Scientist: A tryptophan lies at one end of this largely helical site on the AlwI family type II restriction endonuclease from Brachyspira aalborgi. The target sequence is: MEELKILASLSNAKSKYDIPEPLRLEYLLALILGKKYGIKKLYSNLIYNENGIPLSYAPAGKIDLEYQDFLFEATMIKNRNQQLNSETTSIARHMKESKDKRQEDLRTMLVAPYIHWDVALFFKFCAKEFESKIAPITISKFIELIENSPNFIDFQINFDNFVKQLLIEQTQNYIDSINFN

The starting design, a 75-residue minibinder, is: DEEYEEELELLARILDAIQRWVEENENPDKEEVKELFKIILTLLKNLAKKYGIEDDDEELQDLRERAEEALKEFD

Modelled complex:
């Protein structure tokens, strides 16, 4: 799948889609999920032109992508303080709002090029306190997740292994496993 | 503001969970615990900036003081 190769090189490679790097991440996640799993109605808060090219980010206070029981959040933020401040309480709030609205347990995934220790630690306690399947992963682990998940049920199960790993392991071991492998 | 109140409540619940975890653990990782309290303080500071909260907001100040006291006692 060519989109996986583009995703893997997102920070360094020129994209044929002519999309800004941060918006390109969200767009590529939507395309990859749609192509791999045959998803016709992936809920996206992106605004698209007539050619299917995104024009804007998701509005503030909205989930980037949603499919079945899965909420997807994406960021290109690598700076520690920016990632902590922008990608923690707002994501947890989006999860809680969606859970309350749908009255069901949901999965929440943050995808970023790098996950800082304190962000992972925050999500560990979110998962504990709210008894929720929430975890941050890296772009490289998202690619592995797609490649190792022939159907969406397997994708869900394999994501749950990241949640289990986050809850059980010391946080440094978790971030070492997702950032450097 | 409804978003502020929700995010503050989330932080309060996370702080409660941290403190329960420390009390229930016989030998918690000291660096991890200290960093959790520092994360809460950082997020409270950012929340105040994000929503324009003044220094006289009692609930925010109470949470800040709880986290600061917990951090000091864990040293």
């Amino acid at each position: 799948m060519e989109e996986l190769k583009i995703l893997a090189s997102l920070s360094n490679a020129k994209s044929k889609y002519d999309i800004p790097e941060p918006l390109r991440l969200e767009y590529l996640l939507a395309l990859i999920l749609g192509k791999k799993y045959g998803i016709k109605k992936l809920y996206s808060n992106l605004i698209y032109n007539e050619n299917g090219i995104p024009l804007s980010y998701a509005p503030a206070g909205k989930i980037d992508l949603e499919y079945q029981d899965f909420l997807f959040e994406a960021t290109m933020i690598k700076n520690r303080n920016q990632q902590l401040n922008s990608e923690t309480t707002s994501i947890a709030r989006h999860m809680k709002e969606s859970k309350d609205k749908r009255q069901e347990d949901l999965r929440t995934m943050l995808v970023a090029p790098y996950i800082h220790w304190d962000v992972a630690l925050f999500f560990k306690f979110c998962a504990k306190e709210f008894e929720s399947k929430i975890a941050p992963i890296t772009i490289s682990k998202f690619i592995e997740l797609i490649e190792n998940s022939p159907n969406f049920i397997d994708f869900q199960i394999n994501f749950d292994n990241f949640v289990k790993q986050l809850l059980i392991e010391q946080t440094q071991n978790y971030i070492d496993s997702i950032n450097f492998n | 503001d409804e978003e502020y109140e929700e995010e503050l409540e989330l932080l309060a619940r996370i702080l409660d969970a941290i403190q329960r975890w420390v009390e229930e653990n016989e030998n918690p990782d000291k660096e991890e615990v200290k960093e959790l309290f520092k994360i809460i303080l950082t997020l409270l500071k950012n929340l105040a900036k994000k929503y324009g909260i003044e220094d006289d907001d009692e609930e925010l100040q109470d949470l800040r003081e709880r986290a600061e006291e917990a951090l000091k006692e864990f040293d």

Colleague: That tryptophan is the target's W117, and the binder's first two helices lie across the site from there to the target's R93. All structures here are computed, and each change in binding is a model's judgment of the interface rather than a measurement.

Scientist: The first step makes the binder substitutions R13→N and I14→R. Worth it?

Colleague: Probably not; binding is predicted to fall sharply. R13 forms a salt bridge with the target's E129, and I14 rests against its F125, C126 and E129. The variant cannot be placed reliably, so there are no new contacts to read. Putting a charge on a mostly hydrophobic patch may be costly.

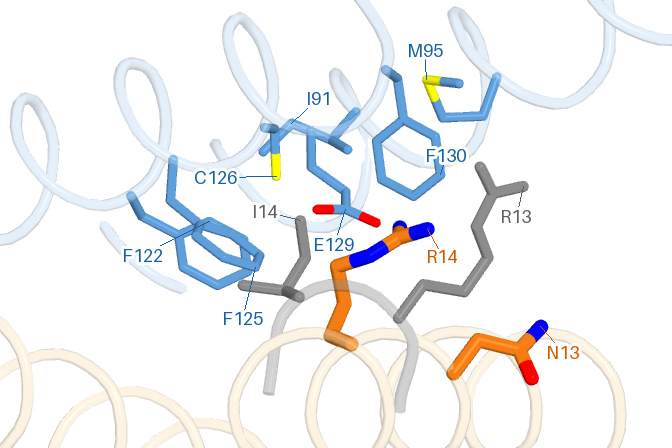
R13→N and I14→R beside target F125, C126, E129 and F130, with old side chains gray, new ones orange and target residues blue. These views use one predicted model apiece and draw its polar contacts as dashes; the text goes by what most predictions agree on, which may be fewer bonds.

Scientist: Would you keep or drop A17→P with I39→F?

Colleague: Drop it; predicted binding suffers badly. A17 touches the target's E129, and I39 its D118 and L121, but the variant has no dependable placement. Proline may disrupt the first helix, and phenylalanine may crowd the second.

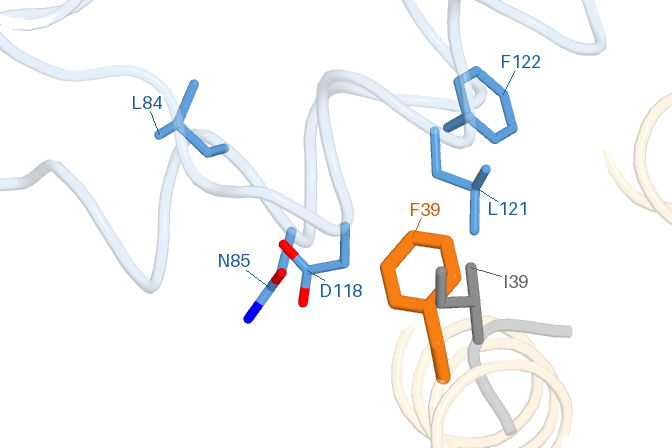
I39→F near target L84, D118, L121 and F122.

Scientist: How would R13→T with L43→I change the interaction?

Colleague: It is predicted to weaken it greatly. T13 loses the bridge to the target's E129 and only grazes F130. I43 keeps leucine's contacts with target L84 and F122 and adds T89. Both new side chains branch near the backbone, which suits helices less well.

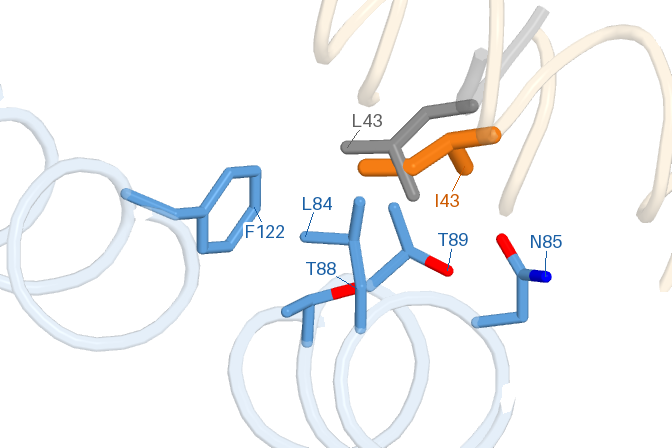
L43→I near target L84, T89 and F122.

Scientist: Evaluate A17→T with I39→F: better, worse or equivalent?

Colleague: A much worse predicted binder, again without a trustworthy position on the target. Proline is therefore not needed for the failure. The shared F39 may be too bulky beside target D118 and L121, though position 17 changes both times too.

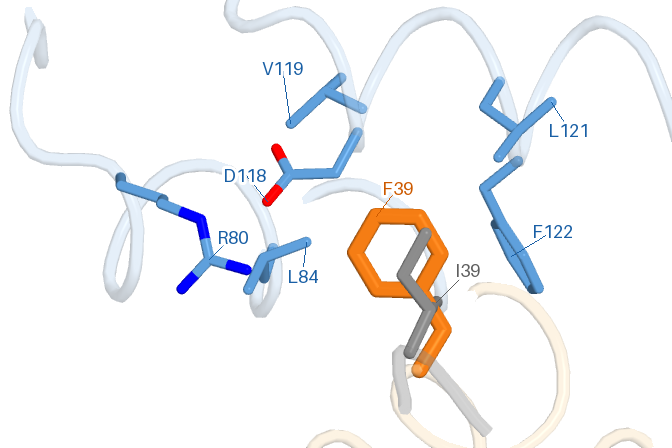
I39→F among target L84, D118, V119, L121 and F122.

Scientist: Are I18→Q, R20→Y, T42→H and N46→L worthwhile together?

Colleague: Not for binding; little change is expected. The binder shifts. Q18 still touches the target's F125, while Y20 gives up the salt bridge to E129. H42 trades contact with target L84 for hydrogen bonds to R80 and N81, and L46 moves from N85 to N81 and L84. Gains and losses may cancel, and the starting design stays.

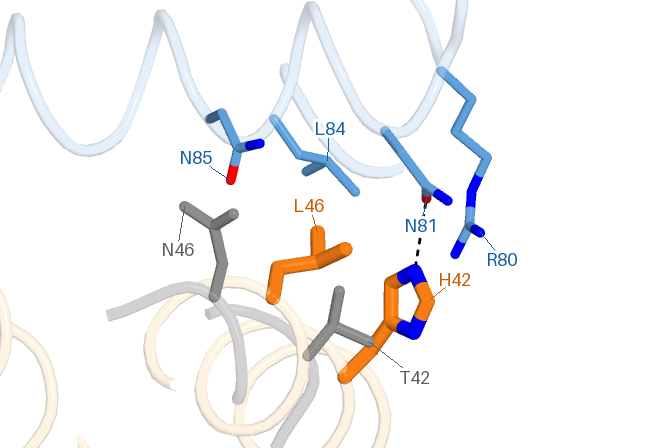
T42→H and N46→L near target R80, N81, L84 and N85.

Scientist: Keep or drop L11→R with I18→L?

Colleague: Drop it; predicted binding is far poorer. L18 retains the target's F125, but R11 leaves T89 and merely brushes T88. The binder's E3 and E6 also lose contact with target R93. A positive charge may be unwelcome so near that arginine.

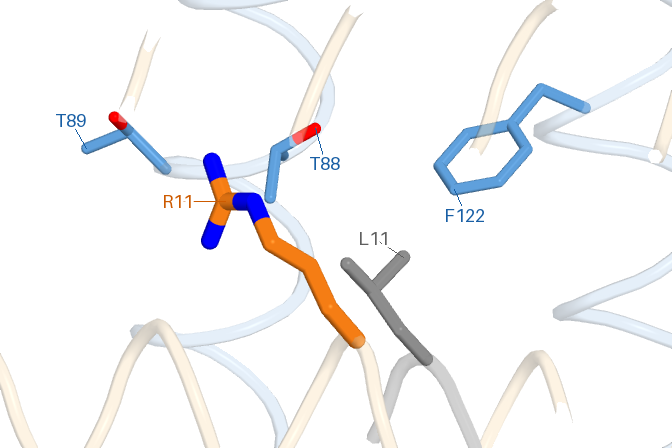
L11→R near target T88, T89 and F122.

Scientist: What would D29→N, E32→I, L43→I and N46→H do to the interaction?

Colleague: Weaken it considerably, the model predicts. Loop position 29 stays clear of the target. I32 still meets target W117, I43 still meets L84 and F122, and H46 adds a hydrogen bond to the N85 backbone. Those contacts don't explain the drop, although elsewhere the binder loses touch with target E129, and its I39 leaves L121.

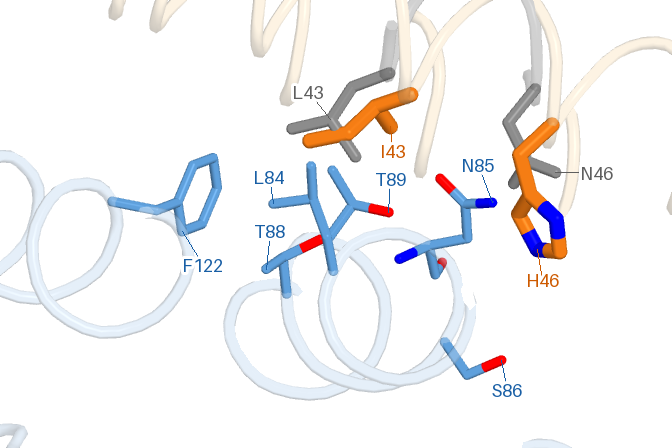
L43→I and N46→H near target L84, N85 and F122.

Scientist: How do you rate L11→M with I18→V?

Colleague: A worse binder, by prediction. V18 keeps the target's F125, but M11 gives up T89 and only skims T88 and F122. The binder's I14 also loses F125. Flexible methionine may seat the helix less firmly than leucine.

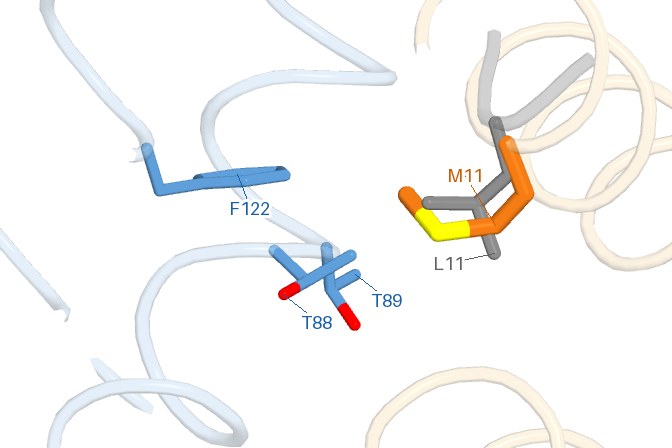
L11→M near target T88, T89 and F122.

Scientist: I'm thinking about I14→N with L36→Y. Worth it?

Colleague: Probably not; a fall in binding is predicted. Y36 preserves leucine's contacts with target L121 and F125. N14 swaps packing against F125, C126 and E129 for a hydrogen bond to the C126 backbone, probably a poor exchange on this greasy surface.

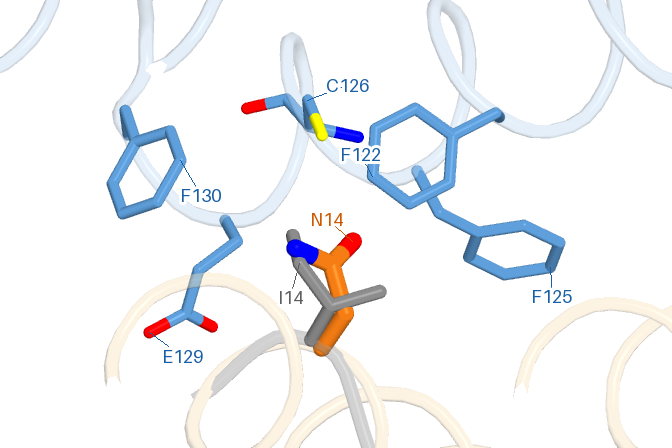
I14→N near target F125, C126 and E129.

Scientist: Would you keep I14→Y with R20→N?

Colleague: No; predicted binding suffers heavily. Y14 reaches target I91, F122, C126 and F130, but N20 loses the E129 salt bridge, and the binder's E3 and E6 come away from R93. That bridge also disappears in the neutral fifth step, so I suspect the large ring displaces the helix.

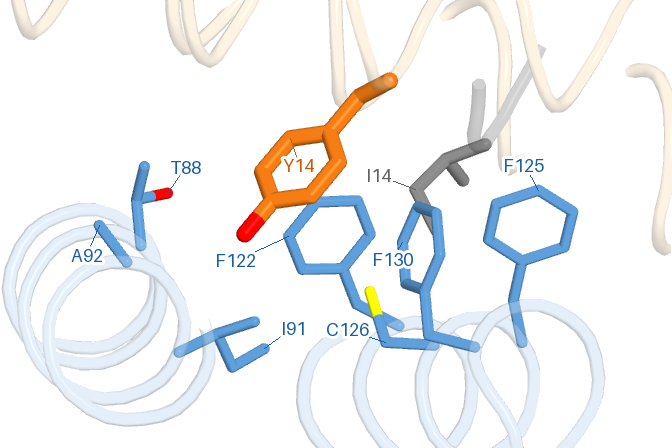
I14→Y among target I91, F122, C126 and F130.

Scientist: How would E7→N, R13→L, I14→V and A70→G affect the interaction?

Colleague: They are predicted to leave it about the same, so the starting design remains the best design so far. N7 replaces a salt bridge to target R93 with a hydrogen bond. L13 loses its bridge but lies against target K96, E129 and F130, while V14 moves to F122. Position 70 makes no steady contact. Staying small and hydrophobic at 14 seems tolerable.

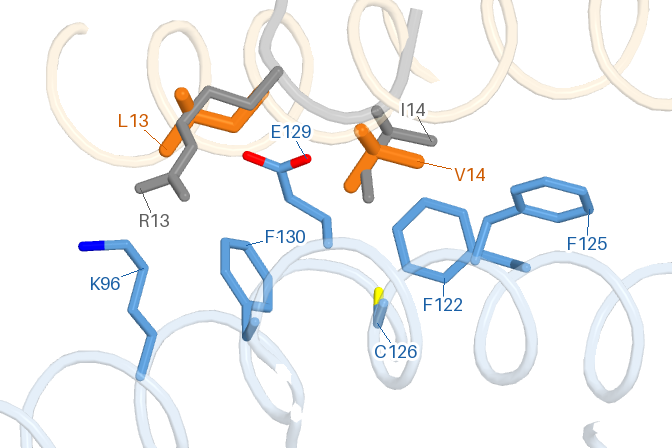
R13→L and I14→V near target K96, F122, E129 and F130.

Scientist: Evaluate E6→D with I18→V.

Colleague: A better predicted binder, and now the best design so far. D6 still touches target R93 and sits near the like-charged E97, and V18 still touches F125. The gains are elsewhere: the binder's E3 forms a salt bridge with R93, and its E32 pairs with target K124 and hydrogen-bonds to the T171 backbone. The shorter side chains may let the binder settle differently. V18 also appears in a weaker variant, so it can't simply take the credit.

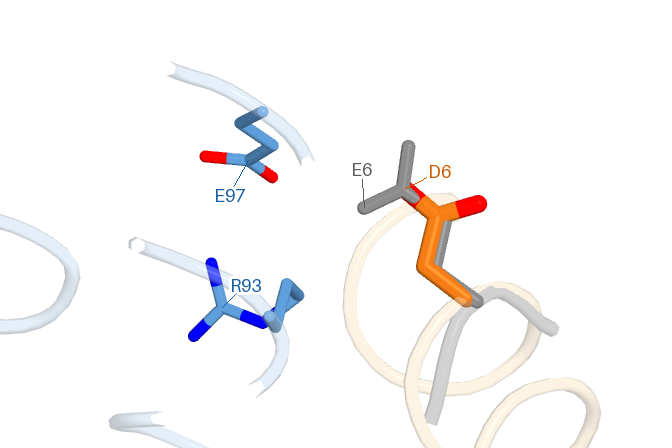
E6→D near target R93 and E97.

Scientist: On that design, are E31→R and I53→V worth it?

Colleague: Probably, yes. A gain in binding is predicted, and both carry forward. E31 hardly reaches the target's W117, whereas R31 lies against it. Arginine suits an aromatic ring, a plausible reason for the gain. Loop position 53 stays off the target, and the binder's N46 loses a hydrogen bond to the target's N85 backbone.

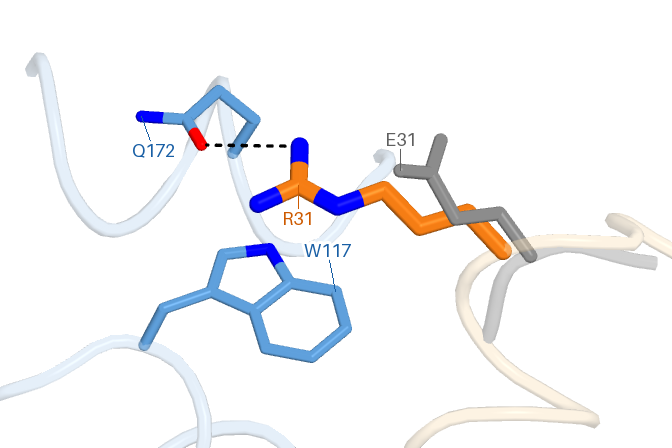
E31→R near target W117 and Q172.

Scientist: Keep or drop E7→D, L10→F, E35→G and T42→S?

Colleague: Keep them; predicted binding improves, making this the best design so far. F10 retains target A92, R93 and F130 and adds K96 and F122, perhaps filling that hollow better. D7 keeps the R93 salt bridge but loses a hydrogen bond to T89, and the binder's D6 now bridges to R93 too. G35 largely releases target W117, and S42 exchanges L84 contact for a hydrogen bond to N85. The binder's R13 loses its E129 bridge. No single substitution is isolated.

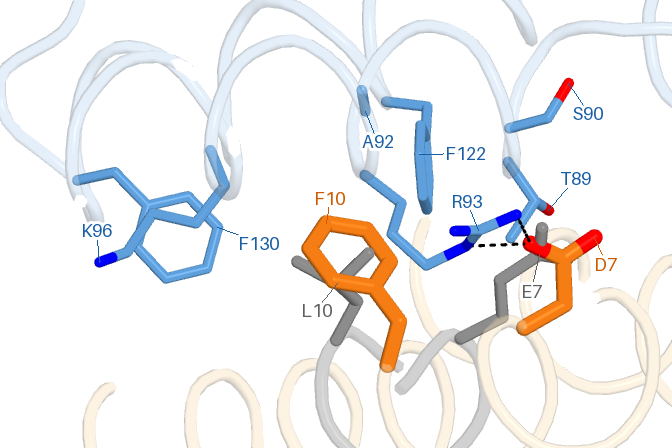
E7→D and L10→F near target T89, A92, R93, K96, F122 and F130.

Scientist: How would L11→F with S42→G change the interaction?

Colleague: It would weaken it greatly, according to the prediction. F11 moves from target T89 and F122 to T88, and G42 loses the N85 hydrogen bond. The binder's E3 and D6 both lose their bridges to target R93, suggesting the ring pushes the helix out of place.

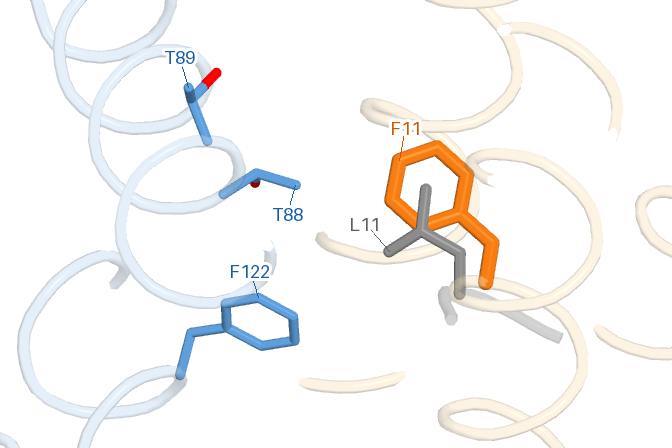
L11→F near target T88, T89 and F122.

Scientist: Which design is best overall?

Colleague: The one combining E6→D, E7→D, L10→F, I18→V, E31→R, E35→G, T42→S and I53→V. It is predicted to bind far better than the start, with a confidently modelled interface: DEEYEDDLEFLARILDAVQRWVEENENPDKREVKGLFKIILSLLKNLAKKYGVEDDDEELQDLRERAEEALKEFD

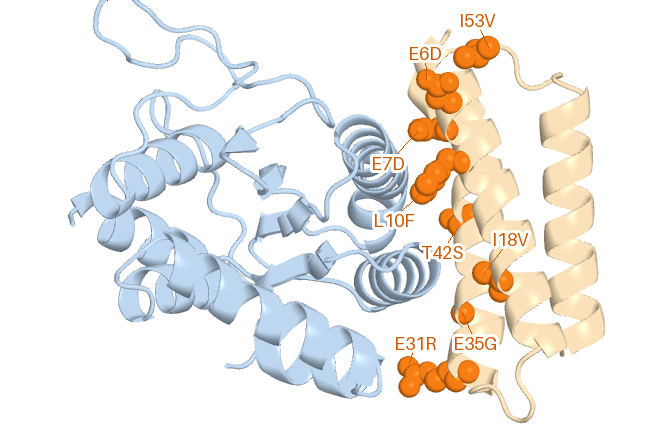
The final complex, with the target pale blue, the binder pale orange and side chains that differ from the start as orange spheres.

Scientist: So what does this target want from a binder?

Colleague: The predictions favor a hydrophobic center against the target's L84, L121, F122, F125 and F130. The binder supplies it with phenylalanine at 10, leucine at 11, 36 and 43, and compact aliphatic side chains at 14, 18 and 39. Around that center, they favor acids at 3, 6 and 7 facing target R93, arginine at 31 against W117, glutamate at 32 for K124 and T171, and serine at 42 for N85. Salt bridges to E129 seem more negotiable.

They disfavor variants that replace L11, put polar or bulky residues at 14, or carry proline or threonine at 17, phenylalanine at 39 or isoleucine at 43. Since the substitutions always come in groups, each preference is an inference.